# A nanobody on the helical face of an Hpt domain

The target is an Hpt domain protein from Pirellulaceae. Every structure and binding outcome here comes from prediction, and none has been measured.

Target sequence: MNPTPNSLPDLRQLNQRLALHGVRVQAFLDGLTPRLDQLVRAVAEGNMAEVGRTSHFIHRCCDVYGYDDLAVKAGEVCQAAAACESMEVVGRKVVRLVGAFGRTSEGGQVTMAT

Starting nanobody (VHH): DVQLVESGGGLVQAGGSLGLSCAASGTLSNIYAEGWYRQAPGKQREMVATSLLGRYAIYADSAKGRFTISRDNAKNTVYLQMNSLKPEDTAVYYCNYLKILDSGDDYDYWGQGTQVTVSS

A model of the two together, with the target as the first chain:
């Protein structure tokens, strides 16, 4: 996936306008939680292909909707998976992404527990 | 500031078992990963087992099926149960915690290590 083609101006401008009403932030962040859970589970299962697919999806979504820190961190996961880095390296990048999600979703309340 | 103290190392015969403990103290908020690493003489330190987010475990291929990482949250202690030990498991074993602050800065904390020696 080439990140450059995700520069459609109307989508980014619309996303910024909707953030003024708060609805976009909550709906988007709620939708990321199951993807982050899927990503962490794929790391635990040793499923590098799924790590690559799920992190790529998160990267694209975050980049399109202007969540730059999340997009960078998801991209780092995707790149590490594509480079066949060890699952330890990939897993540590995934938890950094989870931490960034917690900082983005008010109060650092990322609950991947249970 | 996190302080880690490993214990449980020692001498054991091949095929035997050994349990390692890592007691953690200090400021333990924002810990995202805990793990066990080992370093044999003349070799680089390598991951043995890592627990992500306090629940998901990953293992080195050399450890799968023989080693188990676990945690006692009440004691702030991480364990490594090692079964079916082989002479190539001989190393200094280190505990590691990954803390990620609200700023996004991260820190690795390390214990001083515990020696495990497996005789043939």
């Amino acid at each position: 996936m080439n990140p450059t083609p995700n520069s459609l101006p109307d989508l980014r401008q619309l996303n910024q306008r909707l953030a003024l009403h708060g609805v976009r932030v909550q709906a988007f962040l709620d939708g990321l939680t199951p993807r982050l859970d899927q990503l962490v589970r794929a790391v635990a299962e040793g499923n590098m292909a799924e790590v690559g697919r799920t992190s790529h999806f998160i990267h694209r979504c975050c980049d399109v909707y202007g969540y730059d820190d999340l997009a960078v961190k998801a991209g780092e996961v995707c790149q590490a998976a594509a480079a066949c880095e060890s699952m330890e390296v990939v897993g540590r990048k995934v938890v950094r992404l989870v931490g960034a999600f917690g900082r983005t979703s008010e109060g650092g309340q990322v609950t991947m527990a249970t | 500031d996190v302080q880690l103290v490993e214990s449980g190392g020692g001498l054991v015969q091949a095929g035997g078992s050994l349990g390692l403990s890592c007691a953690a103290s200090g400021t333990l908020s924002n810990i995202y990963a805990e793990g066990w690493y080992r370093q044999a003489p003349g070799k680089q330190r390598e991951m043995v087992a890592t627990s992500l987010l306090g629940r998901y475990a990953i293992y080195a291929d050399s450890a799968k099926g023989r080693f188990t990482i676990s945690r006692d949250n009440a004691k702030n202690t991480v364990y490594l149960q090692m079964n079916s030990l082989k002479p190539e498991d001989t190393a200094v074993y280190y505990c590691n915690y990954l803390k990620i602050l609200d700023s996004g800065d991260d820190y690795d904390y390390w214990g001083q290590g515990t020696q495990v020696t497996v005789s043939s």

Residues are numbered sequentially along each chain, not by an antibody scheme.

The nanobody starts on a helical surface. Its Tyr32 (CDR1), Leu52 and Leu53 (CDR2) and Ile100 (CDR3) gather around target Val95. On one side, binder Tyr56 hydrogen-bonds to target Asp37, while binder Ile58 and the framework's Tyr37 and Met47 meet target Glu88. On the other, CDR3's Asp106 and Asp108 form salt bridges with target Arg96 and Arg92, respectively.

Each trial makes replacements in the binder and is compared with the template, the best design so far.

## The hydrophobic contacts of CDR2 and CDR3

Trial 1 combines Leu53 to Tyr, Ile100 to Gln, Leu101 to Trp and Gly104 to Asp. Predicted affinity falls sharply, and the variant cannot be placed reliably. In the template, Leu53 rests on target Val40, Val95 and Val98, and Ile100 on Val95 and Arg96; the other two only graze target Arg103. Disturbing the aliphatic contacts may be the cost, but no replacement is isolated.

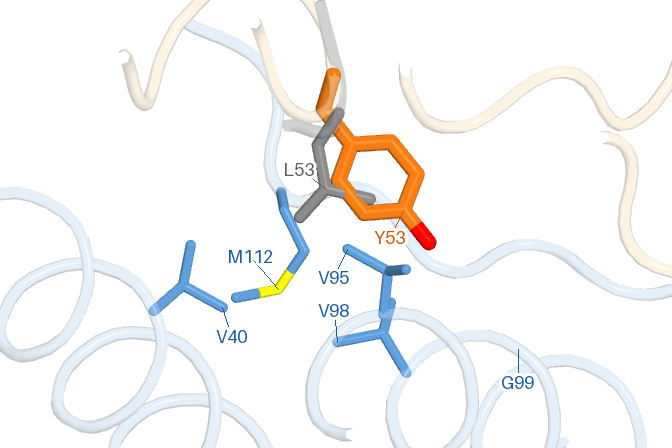
Leu53 to Tyr on the template's pose near target Val40, Val95 and Val98, with the old side chain gray, the new one orange and target residues blue. Here and below, any dashes link polar atoms that lie close in one sampled model; the text follows the consensus of the predictions, so the two can differ.

Trial 2 changes only Ile100 to Asn, which is predicted to be severely damaging. No dependable pose emerges. A short amide offers less nonpolar surface to target Val95 and the stem of Arg96, which may matter with this CDR3 around it.

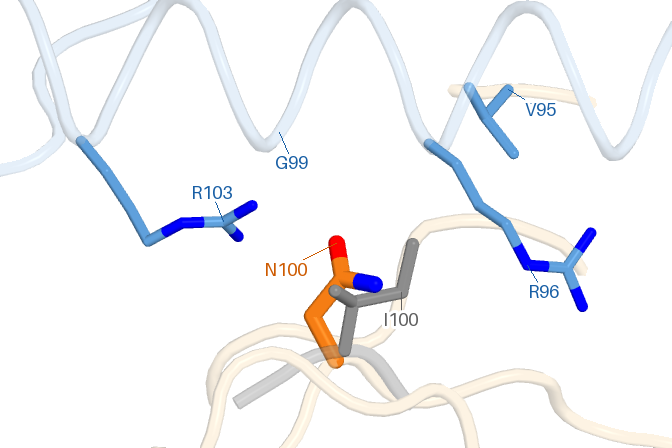
Ile100 to Asn on the template's pose, with target Val95, Arg96 and Arg103.

In trial 3, Ile58 to Gly is strongly disfavored by the calculation. Ile58 lies against target Val43, Met87 and Glu88, and without it the binder's position becomes uncertain. Glycine leaves that space empty and loosens the backbone, apparently with nothing in this template to compensate.

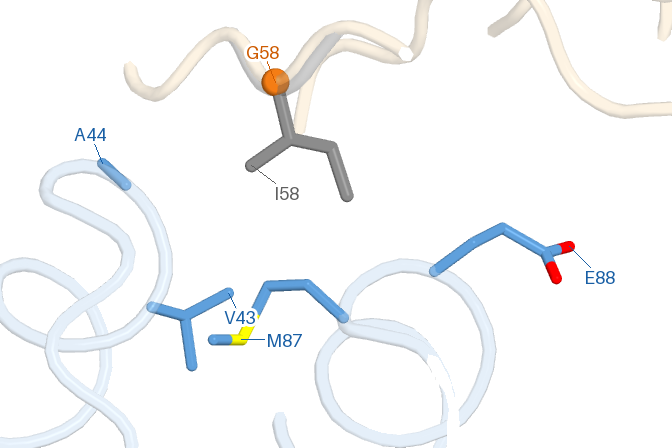
Ile58 to Gly on the template's pose, with target Val43, Met87 and Glu88.

## The CDR2 edge around target Asp37

Trial 4 takes Tyr56 to Asn, and predicted binding is weaker. Asparagine still touches target Val40 and Ala44, but loses the hydrogen bond to Asp37 and the packing against Arg41. Tyrosine's reach and broad ring seem to suit this partly charged edge.

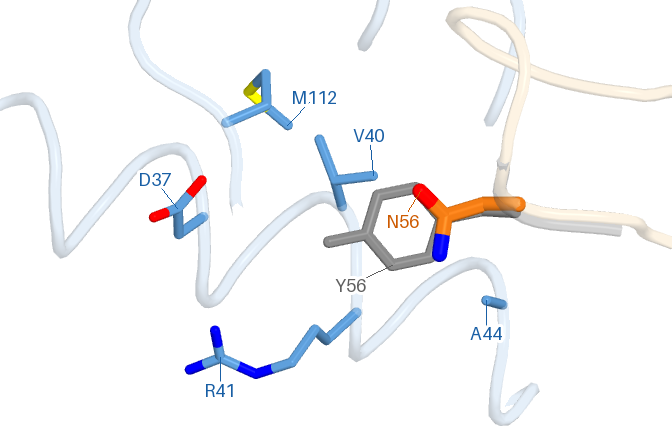
Tyr56 to Asn, with target Asp37, Val40, Arg41 and Ala44.

Trial 5 brings together Leu53 to Arg, Arg55 to Phe, Tyr56 to Arg and Gly104 to Ala. The set is computed to be highly unfavorable. The binder shifts, and Phe55 finds target Thr33, Leu36, Asp37 and Val98. However, Arg53 makes no lasting contact with the valines, Arg56 puts a positive charge beside target Arg41, and binder Tyr37 loses target Glu88. The new packing probably cannot repay these losses.

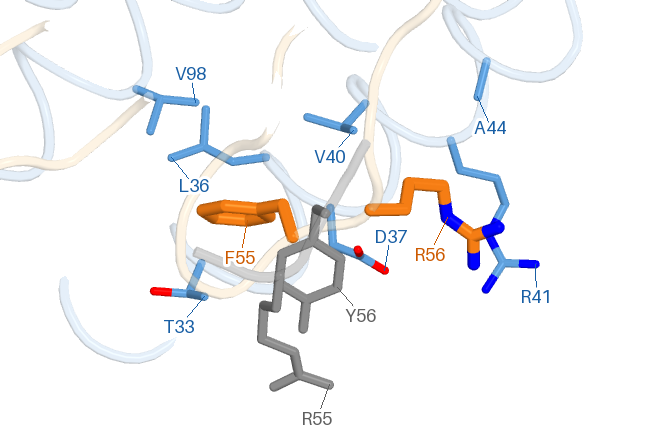
Tyr56 to Arg and Arg55 to Phe, with the old binder laid onto the new pose near target Leu36, Asp37 and Arg41.

Trial 6 tests Leu53 to Val, Arg55 to Val, Ile100 to Trp and Leu101 to Glu. Predicted affinity drops steeply, with no trustworthy pose. Shortening one side chain on target Val95 while enlarging another could spoil the fit, though the individual effects are unknown.

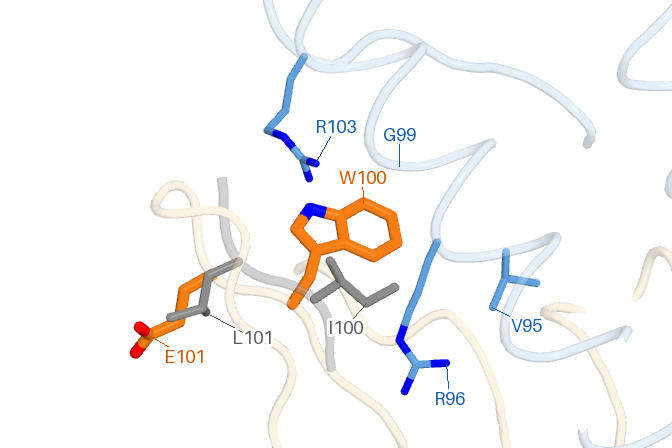
Ile100 to Trp and Leu101 to Glu on the template's pose, near target Val95, Arg96 and Arg103.

With Arg55 to Tyr in trial 7, predicted affinity falls. Neither side chain holds a consistent contact with the target, so the contacts leave this result unexplained.

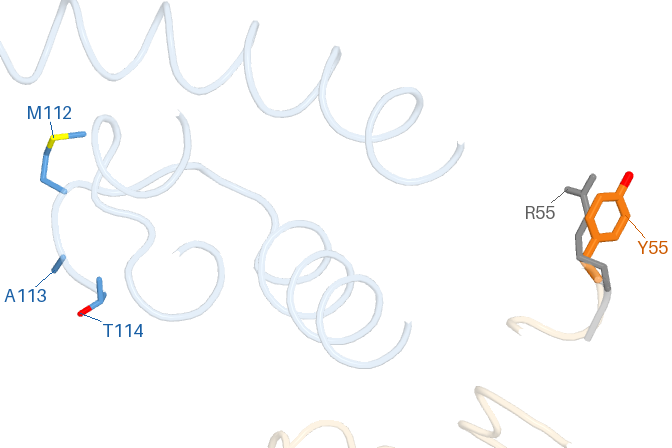
Arg55 to Tyr, with target Met112, Ala113 and Thr114.

## Target Arg92 and the neighboring surface

Trial 8, Asp108 to Asn, is predicted to be very damaging. The salt bridge to target Arg92 becomes a neutral hydrogen bond. Binder Tyr37 also gains a hydrogen bond to Arg92, and the backbones of Leu101 and Asp102 bond to target Arg103, yet these do not make up the difference. Since Asp and Asn are nearly the same shape, the negative charge is the likely requirement.

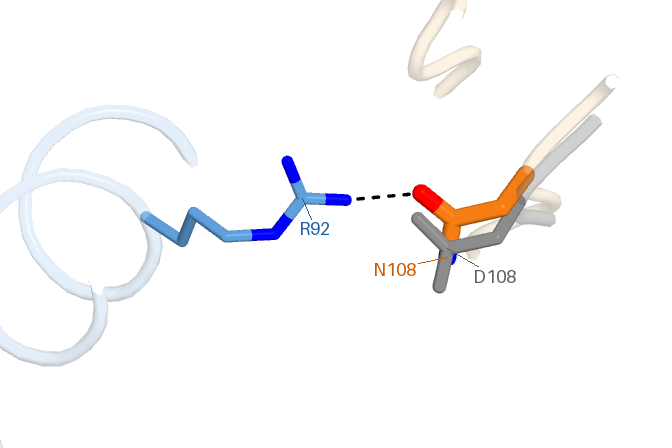
Asp108 to Asn, with target Arg92.

For Leu52 to Trp in trial 9, predicted binding is much weaker. Leucine sits against target Gly91 and Val95, whereas the tryptophan variant has no settled placement. Glycine lets a partner come close to the helix, and an indole may be too bulky for that approach.

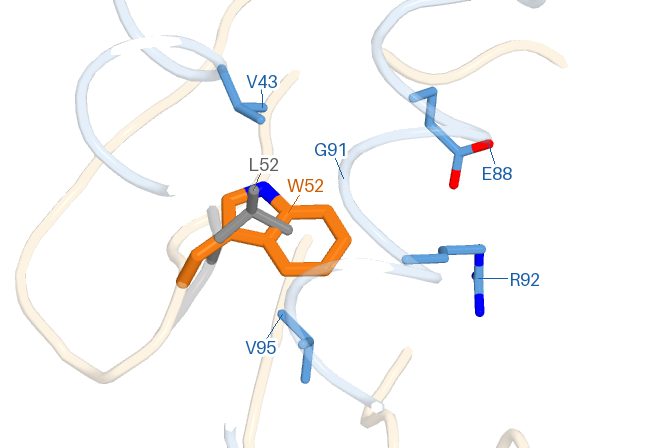
Leu52 to Trp, with target Gly91, Arg92 and Val95.

Trial 10 joins Leu53 to Trp, Tyr56 to Glu, Leu101 to Ile and Asp106 to His. The calculation heavily disfavors the combination and yields no reliable complex. Possible causes include crowding at the target's valines, an acid placed near its Asp37, and removal of the charge that pairs with its Arg96.

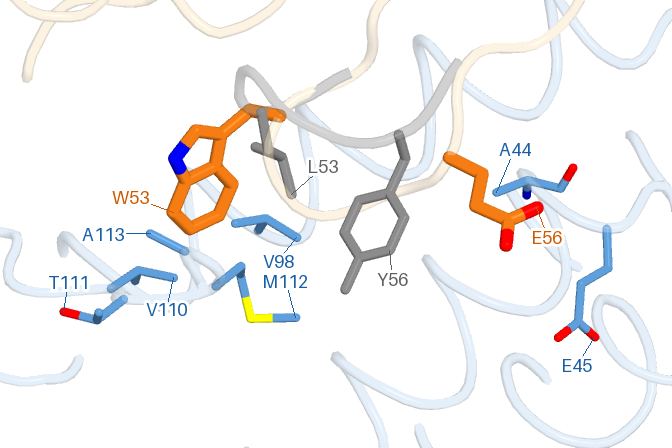
Leu53 to Trp and Tyr56 to Glu on the template's pose, near target Ala44, Val98 and Met112.

Trial 11 tries Arg55 to Phe alone, and it is computed to be markedly unfavorable. The pose becomes uncertain. Arg55 has no stable contact to lose here, so the reason is unclear, but both aromatic replacements have now fared poorly.

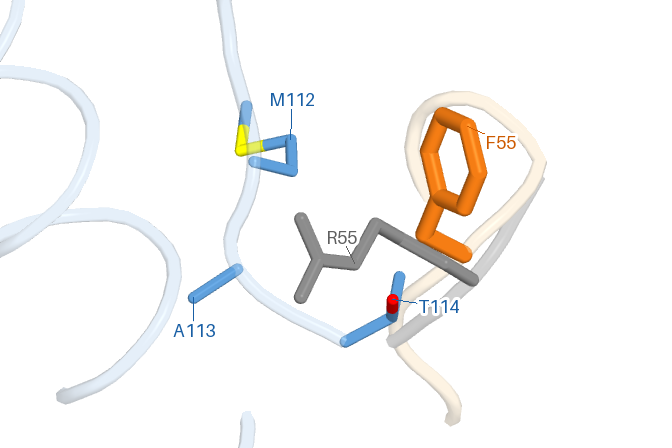
Arg55 to Phe, with target Met112, Ala113 and Thr114.

## The loops around target Val95

Trial 12 combines Tyr32 to Asn, Ile58 to Gly, Leu98 to Phe and Asp102 to Pro. Predicted affinity rises, and this becomes the template. Where Leu98 meets only target Arg92, Phe98 spans Arg92, Val95 and Arg96; a flat ring suits both valine and arginine stems. Asn32 keeps target Val95 but gives up Val98 and Gly99, Gly58 makes only faint contact, and Pro102 still just brushes target Arg103. Binder Leu52 leaves Gly91 and Val95, while binder Tyr37 gains a hydrogen bond to Arg92.

Phe98 is a plausible contributor, but the gain belongs to the set. Notably, that set includes the Gly58 that is so costly alone in trial 3.

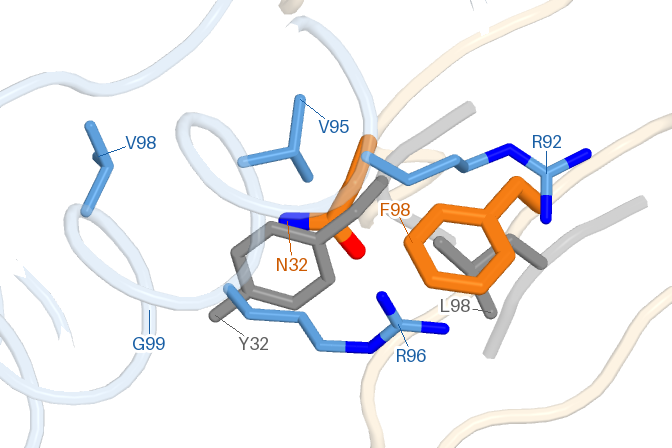
Leu98 to Phe and Tyr32 to Asn, with target Arg92, Val95, Arg96 and Val98.

Trial 13 makes Leu53 to Ile, Tyr56 to Ser, Tyr59 to Asn and Asp108 to Ala. Predicted binding is far weaker, and no clear pose forms. Serine is probably too short for Tyr56's hydrogen bonds, now to both target Asp37 and Arg41, and alanine cannot pair with Arg92. Both readings agree with trials 4 and 8.

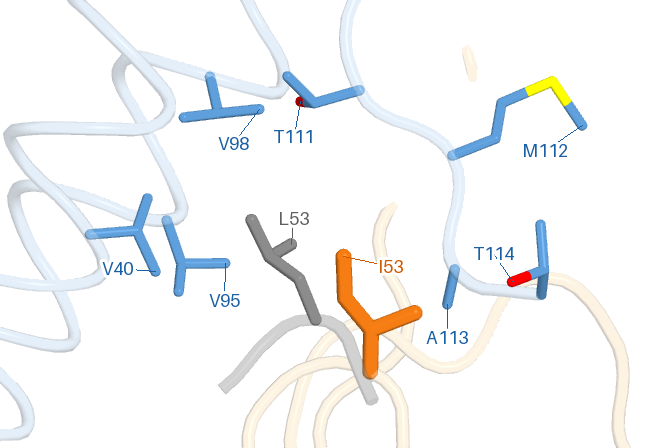
Leu53 to Ile on the template's pose, with target Val40, Val95 and Val98.

In trial 14, Leu28 to Ile, Leu101 to Gly and Ser103 to Asn are predicted to be tolerated, with essentially no change. Binder positions 28 and 103 have no regular target contact, and 101 still only skims target Arg103. Binder Tyr37 loses its hydrogen bond to Arg92 at no evident net cost. The replacements are not carried forward.

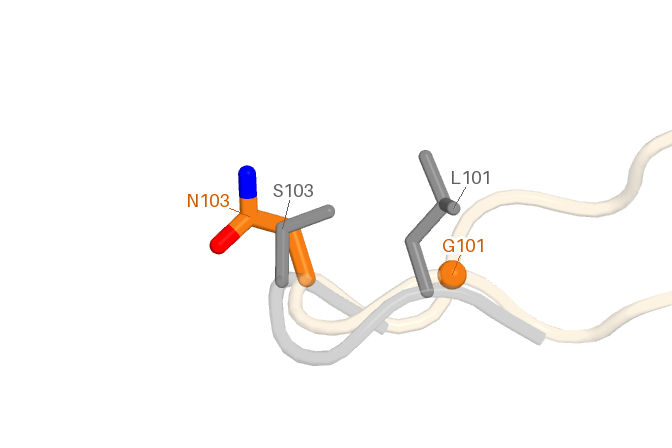
Leu101 to Gly and Ser103 to Asn, with no target residue near enough to draw.

Trial 15 applies Arg55 to Lys, Phe98 to Val, Ile100 to Val and Leu101 to Gln. Predicted affinity plunges, leaving no credible pose. The valines offer less surface to target Val95 and Arg96. In this template Arg55 also forms a salt bridge with target Asp37, whose geometry lysine may not reproduce.

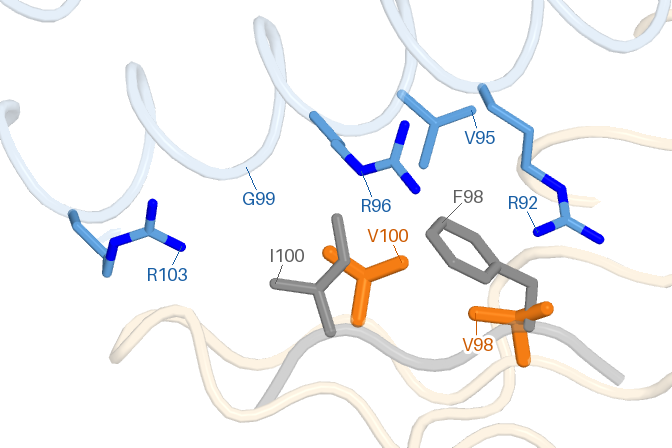
Ile100 to Val and Phe98 to Val on the template's pose, near target Arg92, Val95 and Arg96.

## The CDR3 tip and CDR1

Trial 16 groups Ile100 to Asn, Leu101 to Gly and Ser103 to Asn. The calculation favors it, and it becomes the template. Asn100 gives up target Val95, stays against Arg96 and hydrogen-bonds to Arg103, as does the backbone of Gly101. Binder Asn103 remains uninvolved. Asp106 adds packing on target Arg96, although Leu53 slips off Val95 and Tyr37 loses its bond to Arg92.

The contrast with trial 14 points to Asn100, and the contrast with trial 2 shows that it depends on its surroundings. Perhaps Phe98 now covers Val95 while Gly101 lets the loop turn toward Arg103.

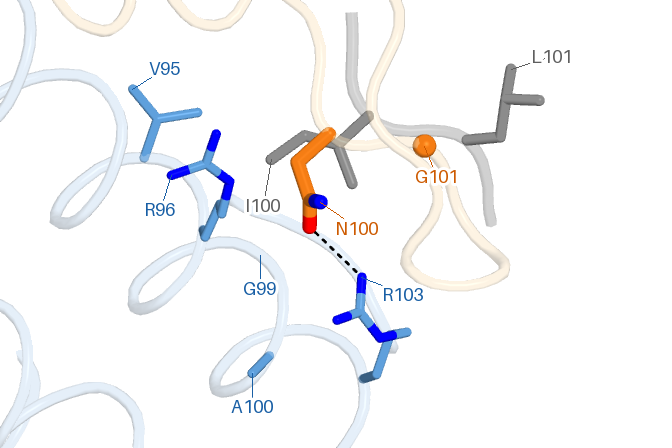
Ile100 to Asn and Leu101 to Gly, with target Val95, Arg96 and Arg103.

Trial 17, Glu34 to Met, is predicted to be advantageous and is kept. Neither side chain at this CDR1 position has a persistent target contact, but binder Ile31 gains packing on target Val98. The effect may be indirect, through how the loop sits; the contacts do not settle it.

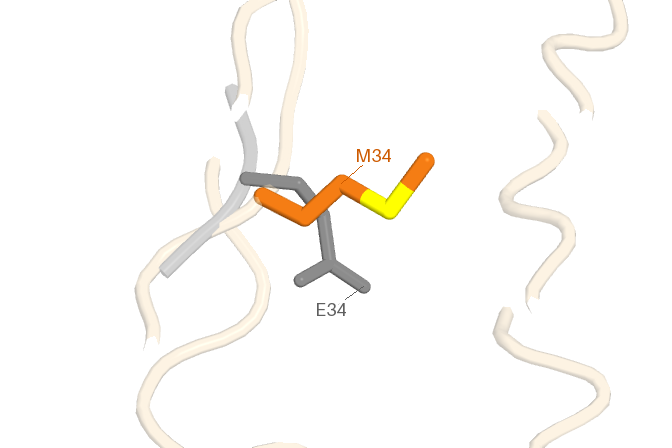
Glu34 to Met, with no target residue near enough to draw.

## What the target wants

The best design comes from trial 17 and carries Asn32, Met34, Gly58, Phe98, Asn100, Gly101, Pro102 and Asn103. Its predicted binding is far stronger than the start's, and its interface is modelled with confidence.

Final nanobody: DVQLVESGGGLVQAGGSLGLSCAASGTLSNINAMGWYRQAPGKQREMVATSLLGRYAGYADSAKGRFTISRDNAKNTVYLQMNSLKPEDTAVYYCNYFKNGPNGDDYDYWGQGTQVTVSS

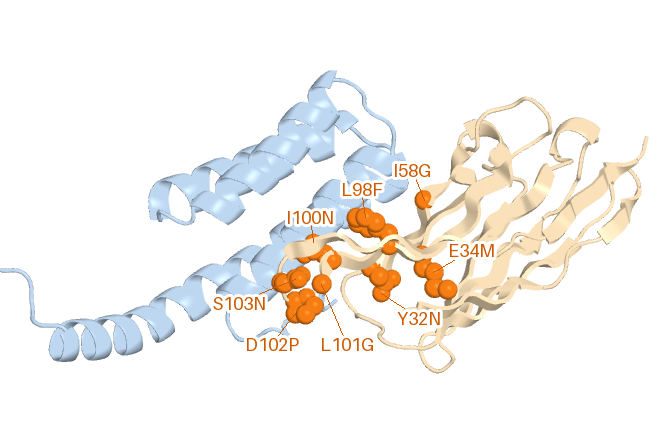
The final complex, with the target pale blue, the binder pale orange and side chains that differ from the start as orange spheres.

The predictions favor a nonpolar center over target Val40, Val95 and Val98, supplied by binder Ile31, Leu52, Leu53 and Phe98. Leu52 ends up against Val40, Val43 and Ala44, and Asn100 again touches Val95.

Around that center, they favor complementary charge and hydrogen bonds. Binder Asp108 pairs with target Arg92, supported by Asn96, and Asp106 pairs with Arg96. Asn100 and the Gly101 backbone engage target Arg103. Target Asp37 takes binder Arg55 and the long aromatic Tyr56, while Glu88 takes framework Tyr37 and Met47.

The calculations argue against neutralizing Asp108, shortening Tyr56, or placing tryptophan at binder position 52 or an aromatic ring at 55. Every variant replacing Leu53 also fares badly, though none changes it alone. Gly58 and Asn100 are favored only in combinations, so neither should be transferred without its context.